# Mutations in a minibinder against a TetR C-terminal domain

A tryptophan near the start of the chain, set among aliphatic side chains, was the most distinctive residue of the site on the target, a tetracycline repressor TetR C-terminal domain-containing protein. A 64-residue minibinder lay against it with two helices. All structures and binding effects described here were computed, and none was measured.

Target sequence: MLRWAESVLAVLTEAGVEGERRVVALRGLLSYVIGAIQLEHLGALSGPGTTAITELSPAEFPHMTETARDARNVGADQEFLGGLALLLDGLGV

Starting binder: LEEEYLGAVRFLIARGWTEAEARRYVDSKLEAVLGALRQEHRDRRLIASGSPEGRRTAVAVAAR

Predicted starting complex, target first:
Amino acid sequence: MLRWAESVLAVLTEAGVEGERRVVALRGLLSYVIGAIQLEHLGALSGPGTTAITELSPAEFPHMTETARDARNVGADQEFLGGLALLLDGLGV
Amino acid sequence: LEEEYLGAVRFLIARGWTEAEARRYVDSKLEAVLGALRQEHRDRRLIASGSPEGRRTAVAVAAR
Repeated sequence: MLRWAESVLAVLTEAGVEGERRVVALRGLLSYVIGAIQLEHLGALSGPGTTAITELSPAEFPHMTETARDARNVGADQEFLGGLALLLDGLGV
Repeated sequence: LEEEYLGAVRFLIARGWTEAEARRYVDSKLEAVLGALRQEHRDRRLIASGSPEGRRTAVAVAAR
């Protein structure tokens, strides 16, 4: 764990991310991993507490129902790496 | 830091994983983060260099 964190901090420093921003970046990357693991392994209840997205009305939830349809084509590895890429882009690394 | 790591390991154990399996899985995700971070930094350095390789890298990144 400590060697991983030291390696991450070294790369962040090389990329110009230092000080408090580096602290936030390290914690954000760790929080992302932990959250992704937990969301991937929730089992049948893989939502924010809503029991069944399939029960949603497209008239009331047009964006959620369209997104749920598209989600069928997003695998777990694609999701993990895609979310990570968004976070790294925000850091400017 | 260690507390968050162990929390993720215990979460998987609670879902039926062995400790060894849970640690390997969490470690693999952490290594994926480090690898992606190194790759993104390398790509930025190549793009900043102005080399032909850097320009091809910039095109590939923009296509994402």

Each design was compared with its parent, the best binder up to that point. Mutations always refer to the binder.

## p.Leu12Tyr

Leu12, in the binder's first helix, rested against target Ile37 and His41. With tyrosine, the design ranked lower and was dropped. The new ring hydrogen-bonded to His41 and the Ile37 backbone, but binder Trp17 and Val26 lost their contacts, suggesting that its bulk displaced its neighbors.

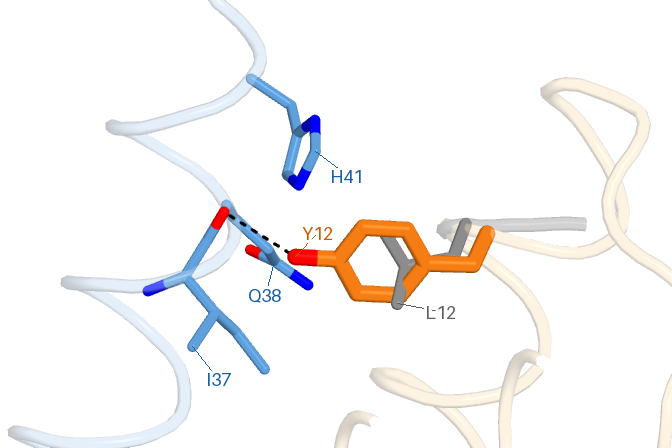
The p.Leu12Tyr mutation with target Ile37, Gln38 and His41, showing the old side chain in gray, the new in orange and target residues in blue. Dashes in these pictures mark polar contacts in a single prediction; the discussion ignores those that don't recur across predictions.

## p.Glu2Pro

Binder Glu2 only grazed target Met1. Proline strengthened the modelled interaction and was carried forward. It made no lasting target contact, so the interface did not explain the gain; proline may have stabilized the start of the first helix.

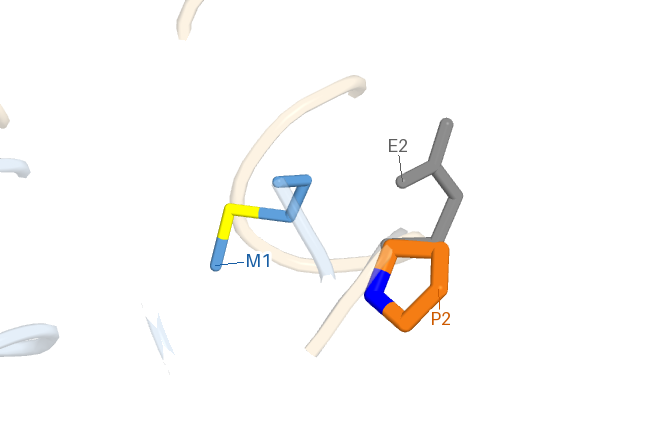
The p.Glu2Pro mutation beside target Met1.

## p.Ala36Met/p.Glu40Arg/p.Ile47Glu

In the binder's second helix, Ala36 touched target Leu84, Glu40 sat near the like-charged target Asp89, and Ile47 had no steady partner. The design ranked level with the parent, which was retained. Met36 additionally reached target Ala85 and Leu88, and Arg40 formed a salt bridge with Asp89, without net benefit.

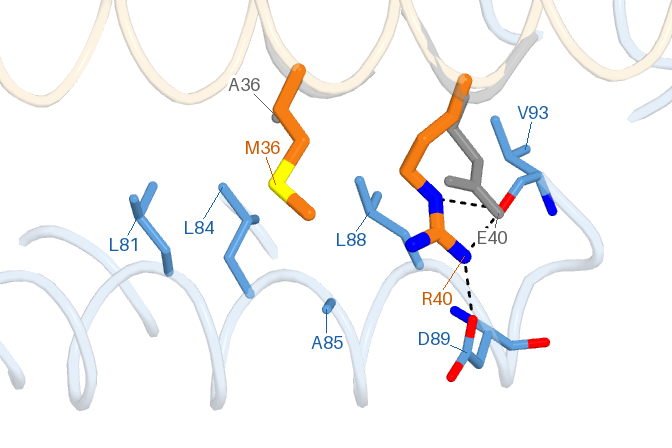
The p.Glu40Arg and p.Ala36Met mutations with target Leu81, Leu84, Ala85, Leu88, Asp89 and Val93.

## p.Tyr25His/p.Glu40Asp

Binder Tyr25 lay against target Ile37 and His41 and hydrogen-bonded to target Glu40 and His41; binder Glu40 faced target Asp89. The pair was predicted to be harmless but was not adopted. His25 kept only the bond to target Glu40, which perhaps sufficed, and Asp40 left the charge repulsion in place.

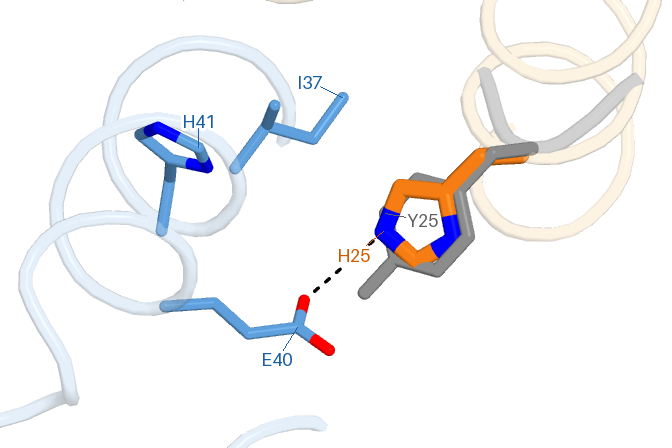
The p.Tyr25His mutation with target Ile37, Glu40 and His41.

## p.Trp17Phe

Trp17, in the binder's loop, leaned on target His41. Phenylalanine left the ranking essentially unchanged, and the parent stayed. The smaller ring apparently served the same contact adequately.

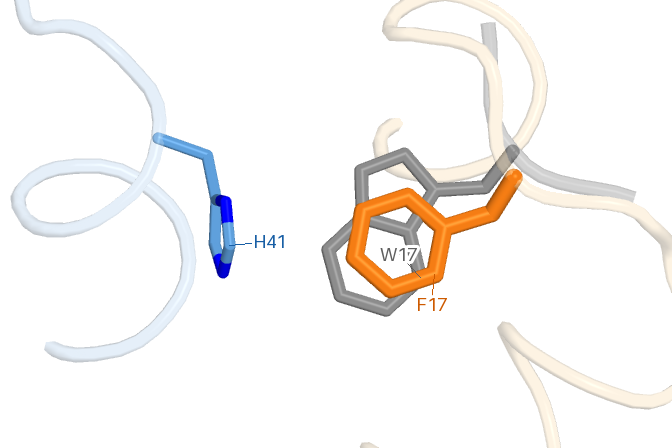
The p.Trp17Phe mutation beside target His41.

## p.Leu1Met/p.His41Val

Binder Leu1 touched target Met1 and Leu30, while binder His41 covered target Val11, Glu14 and Ala15. This design ranked higher and became the parent. The new methionine also reached target Leu26. Val41 kept only Val11, but binder Arg38 now met that residue too, and binder Arg45 formed a salt bridge with target Glu14. Valine may have made room for the arginines, although neither mutation was tested alone.

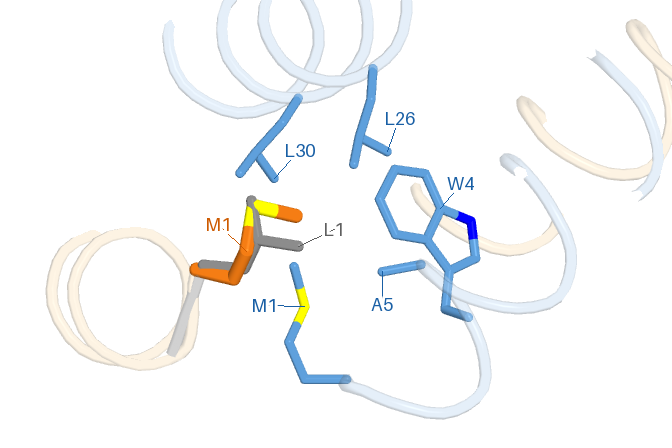
The p.Leu1Met mutation with target Met1, Trp4, Ala5, Leu26 and Leu30.

## p.Leu12Ala/p.Leu37Gly

Binder Leu12 contacted target Ile37 and His41, and binder Leu37 nestled among target Val8, Val11 and Leu12. The modelled interaction became much weaker, and the design was discarded. Ala12 lost the target and Gly37 scarcely reached it. Both changes removed hydrophobic surface, and glycine may also have loosened the helix.

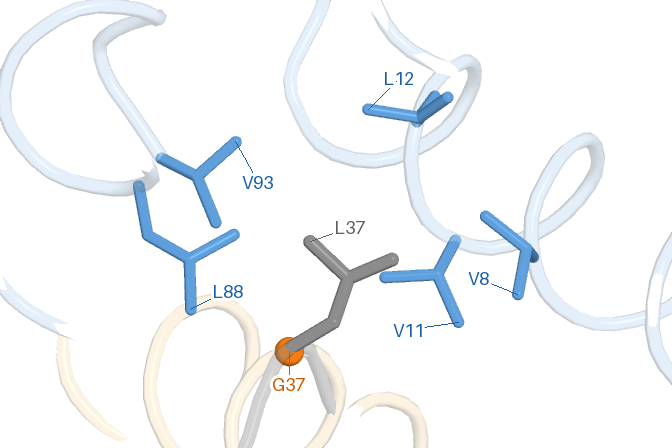
The p.Leu37Gly mutation with target Val8, Val11, Leu12, Leu88 and Val93.

## p.Tyr25His

Binder Tyr25 still contacted target Ile37, Glu40 and His41. Histidine alone made no appreciable difference and was not kept. Again only the hydrogen bond to Glu40 remained, implying that tyrosine's other contacts were dispensable.

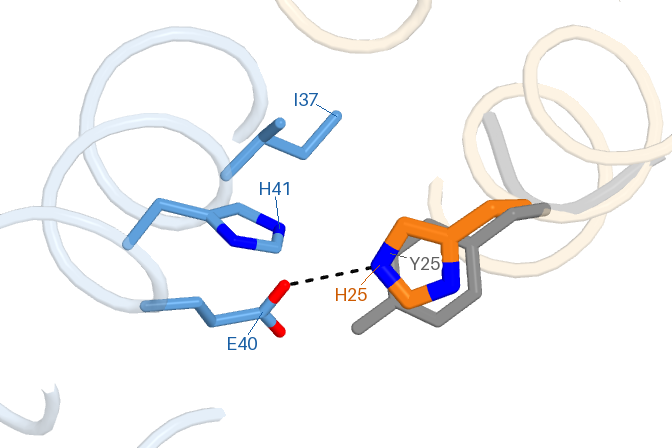
The p.Tyr25His mutation near target Ile37, Glu40 and His41.

## p.Leu37Gln/p.Arg44Trp

Binder Leu37 occupied the patch around target Val8, and binder Arg44 hydrogen-bonded to the backbone of target Gly92 and Val93. Predicted to be very harmful, the pair was rejected. The binder shifted: Gln37 merely brushed target Leu81, and Trp44 settled on target Gln78, Leu81 and Gly82. Losing a nonpolar anchor and the backbone bonds together probably unseated the helix.

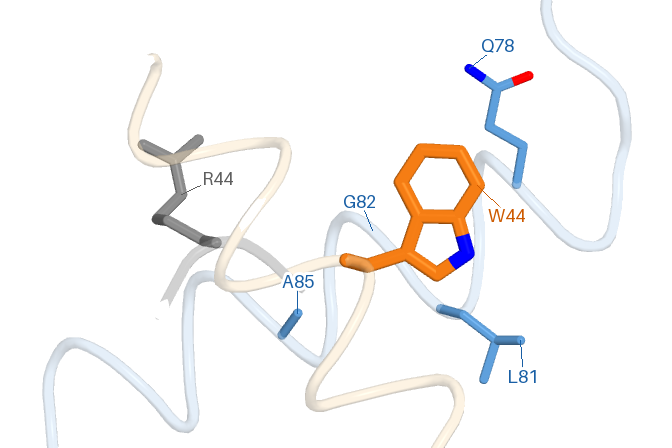
The p.Arg44Trp mutation with target Gln78, Leu81, Gly82 and Ala85, the old binder superimposed on the new pose.

## p.Trp17Arg/p.Arg45Ser

Binder Trp17 touched target His41, and binder Arg45 paired with target Glu14. The design ranked about the same, so the parent stood. Arg17 hardly reached His41 and Ser45 made no steady contact, so neither original interaction appeared essential.

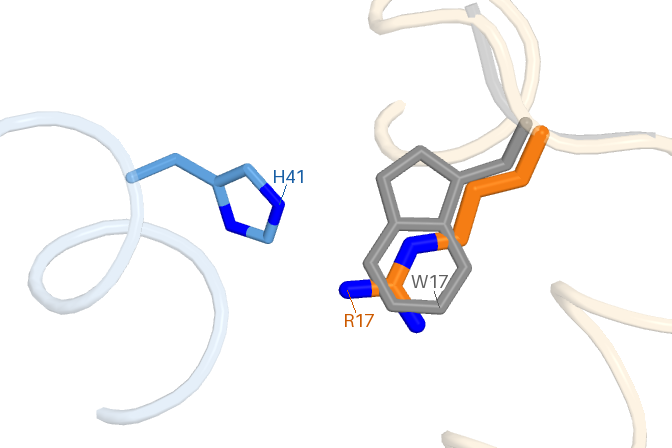
The p.Trp17Arg mutation beside target His41.

## p.Glu4Ser/p.Leu37Gln

Binder Glu4 lay on target Leu30, and binder Leu37 on target Val8, Val11 and Leu12. These mutations weakened the modelled interaction and were dropped. Ser4 kept its contact. Gln37 hydrogen-bonded to the Val8 backbone but lost target Leu12, while binder Arg38 and Val41 left Val11. A polar amide in this nonpolar patch was the likelier cause.

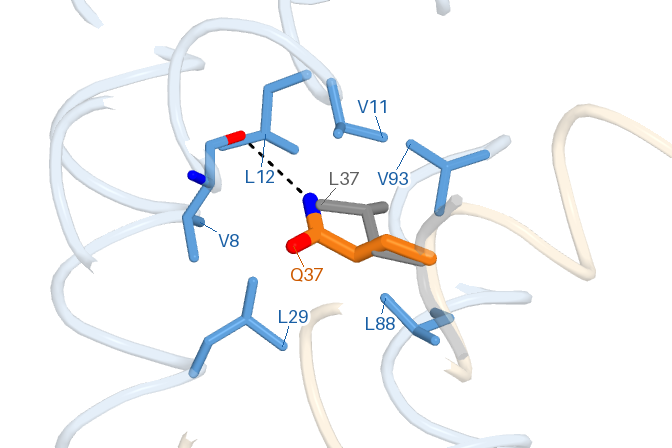
The p.Leu37Gln mutation with target Val8, Val11, Leu12, Leu29, Leu88 and Val93.

## p.Leu34Asp/p.Arg45Met

Binder Leu34 sat against target Trp4, Ser7 and Val8, and binder Arg45 against target Glu14. The design ranked lower and was set aside. Asp34 retained only Ser7, through a hydrogen bond, and Met45 lost the salt bridge. Since serine had been tolerated at position 45, exchanging leucine for a charge beside Trp4 probably cost more.

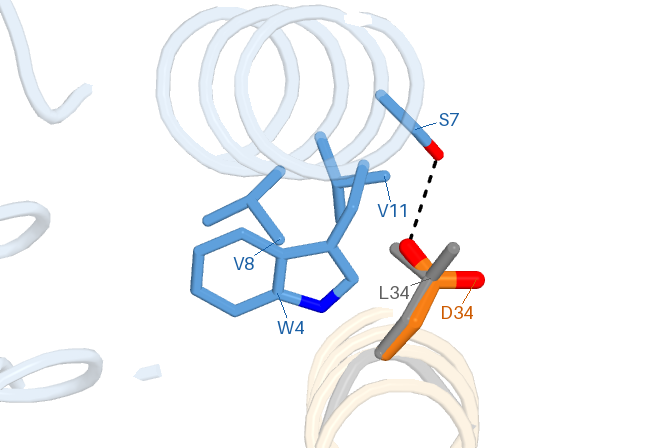
The p.Leu34Asp mutation with target Trp4, Ser7, Val8 and Val11.

## p.Trp17Phe

The binder's Trp17, still against target His41, was changed to phenylalanine in the newer parent. The mutation was again predicted to be neutral and was not adopted. Phe17 preserved the contact, consistent with a tolerant position.

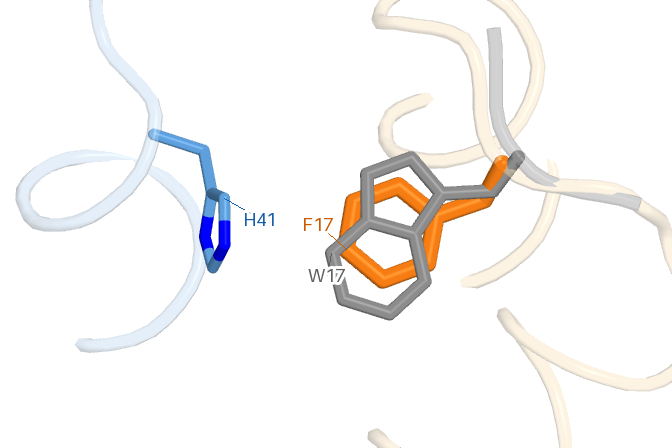
The p.Trp17Phe mutation next to target His41.

## p.Phe11Met/p.Glu40Ala

Binder Phe11 contacted target Gln38 and His41, and binder Glu40 lay along target Leu88 and Val93. The ranking hardly moved, and the parent remained. Met11 added target Ile37, while Ala40 kept only Val93. Neither the ring nor the acid seemed necessary.

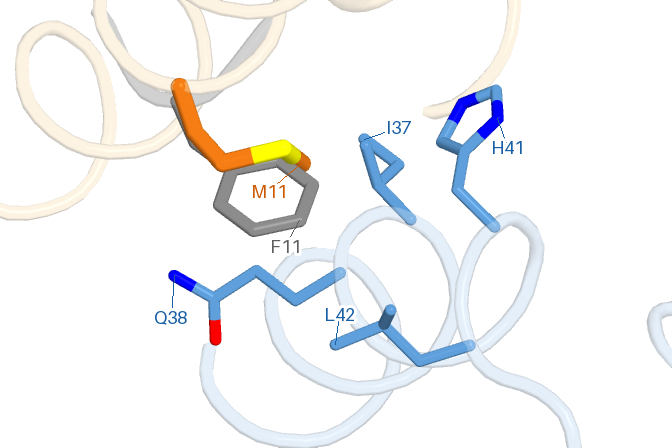
The p.Phe11Met mutation with target Ile37, Gln38, His41 and Leu42.

## p.Glu40Leu/p.Val41Lys

Binder Glu40 touched target Leu88 and Val93, and binder Val41 touched target Val11. The pair was predicted to be harmful and was discarded. Leu40 kept both contacts, but Lys41 abandoned Val11 for a salt bridge with target Glu14, and binder Leu37 lost target Leu12. Because position 40 had accepted varied residues, lysine was the more probable cause.

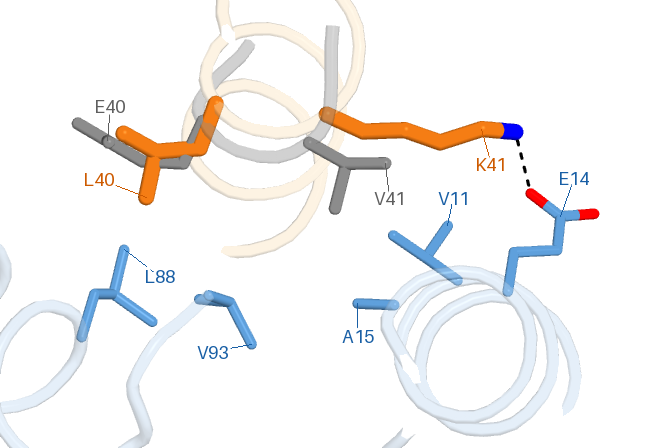
The p.Val41Lys and p.Glu40Leu mutations with target Val11, Glu14, Ala15, Leu88 and Val93.

## p.Phe11Leu/p.Glu40Lys

Binder Phe11 met target Gln38 and His41, while binder Glu40 met target Leu88 and Val93. The modelled interaction was about as strong as before, and neither mutation was kept. Leu11 lost His41, and Lys40 formed a salt bridge with target Asp89. These effects were either small or offsetting.

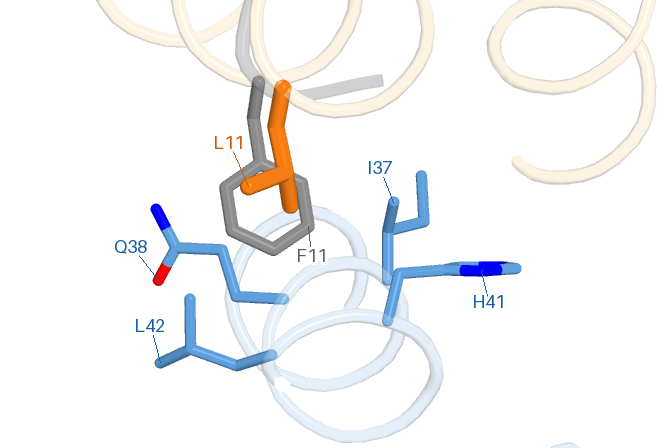
The p.Phe11Leu mutation with target Ile37, Gln38, His41 and Leu42.

## p.Met1Leu/p.Glu40Arg

Binder Met1 contacted target Met1, Leu26 and Leu30, and binder Glu40 bordered target Leu88 and Val93. The design ranked alongside the parent without replacing it. Leu1 gave up Leu26, and Arg40 paired with target Asp89. This hinted that the earlier gain had owed more to binder Val41, although Arg40 could have masked a loss.

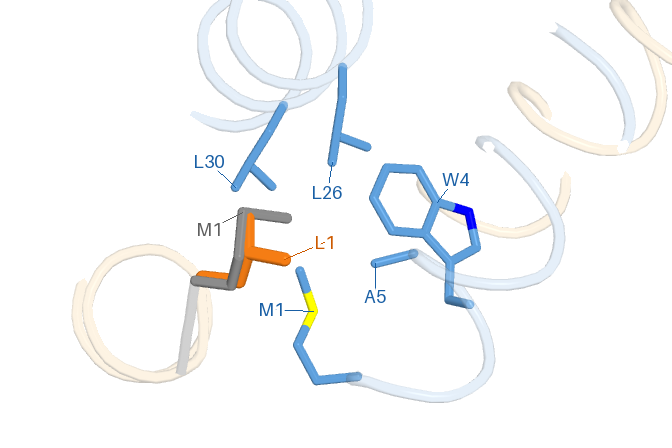
The p.Met1Leu mutation with target Met1, Trp4, Ala5, Leu26 and Leu30.

## p.Arg44Lys

Binder Arg44 hydrogen-bonded to the backbone of target Gly92 and Val93. Lysine was predicted to be harmless, and the parent was retained. It kept the bond to Gly92, which was apparently enough.

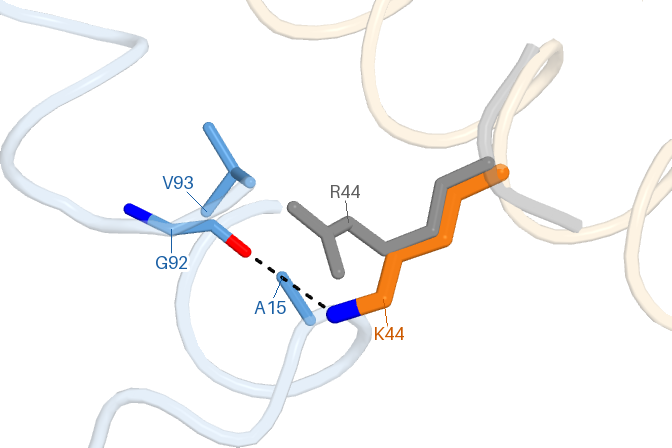
The p.Arg44Lys mutation with target Ala15, Gly92 and Val93.

## p.Tyr25His/p.Asp43Asn/p.Arg44Asn

Binder Tyr25 contacted target Ile37, Glu40 and His41, binder Asp43 had no steady partner, and binder Arg44 held the target's C-terminus. The modelled interaction grew stronger, and all three mutations were adopted. His25 bonded to target Glu40, and Asn43 stayed clear of the target. Asn44 touched target Val93 and bonded to its backbone, while binder Val41 gained target Ala15 and Val93. A shorter residue at position 44 may have let the helix seat more snugly. His25 alone had been neutral, pointing to the asparagines or to the combination.

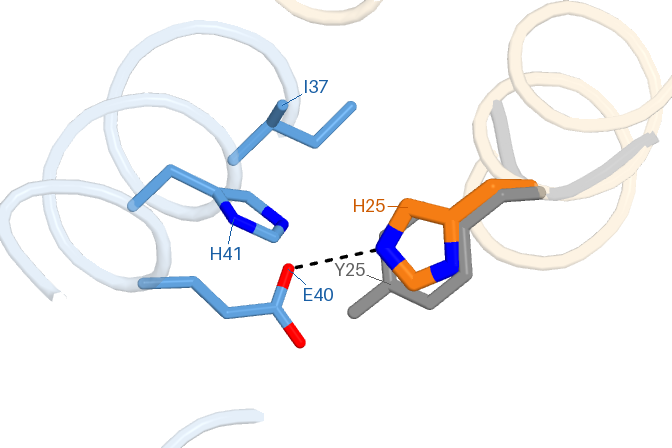
The p.Tyr25His mutation with target Ile37, Glu40 and His41.

## The resulting binder

The best design carried p.Leu1Met/p.Glu2Pro/p.Tyr25His/p.His41Val/p.Asp43Asn/p.Arg44Asn. It ranked far higher than the starting binder, with a confidently predicted interface.

Final binder: MPEEYLGAVRFLIARGWTEAEARRHVDSKLEAVLGALRQEVRNNRLIASGSPEGRRTAVAVAAR

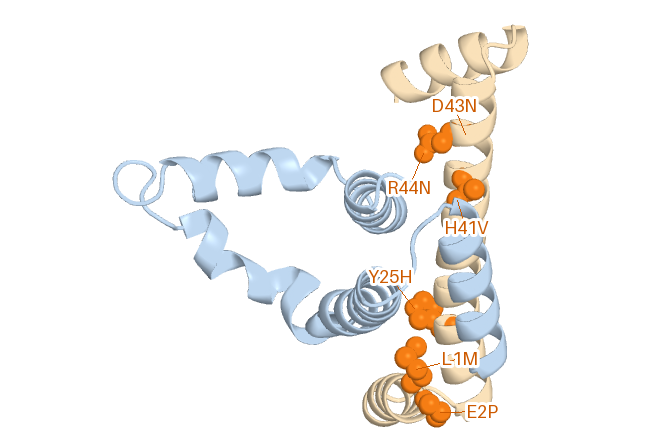
The final complex, with the target in pale blue, the binder in pale orange and side chains that differ from the start as orange spheres.

## What the predictions favor

The predictions favored a nonpolar face on the binder's second helix: Leu34 and Leu37 against target Trp4, Val8, Val11 and Leu12, followed by a compact Val41. Binder Leu30 and Val33 also flanked Trp4 but were never varied. Elsewhere, the preferred residues were leucine at binder position 12, against target Ile37 and His41, proline at position 2, and a hydrogen-bond donor at position 44 for the target's C-terminal backbone. Binder positions 11, 17, 25, 40 and 45 tolerated substitution.

Designs ranked lower with glycine or glutamine at position 37, aspartate at 34, lysine at 41, tryptophan at 44, or tyrosine or alanine at 12, although only the tyrosine was tested alone. New salt bridges to target Asp89 brought no net gain, and in these models added polar bonds did not repay lost hydrophobic contact.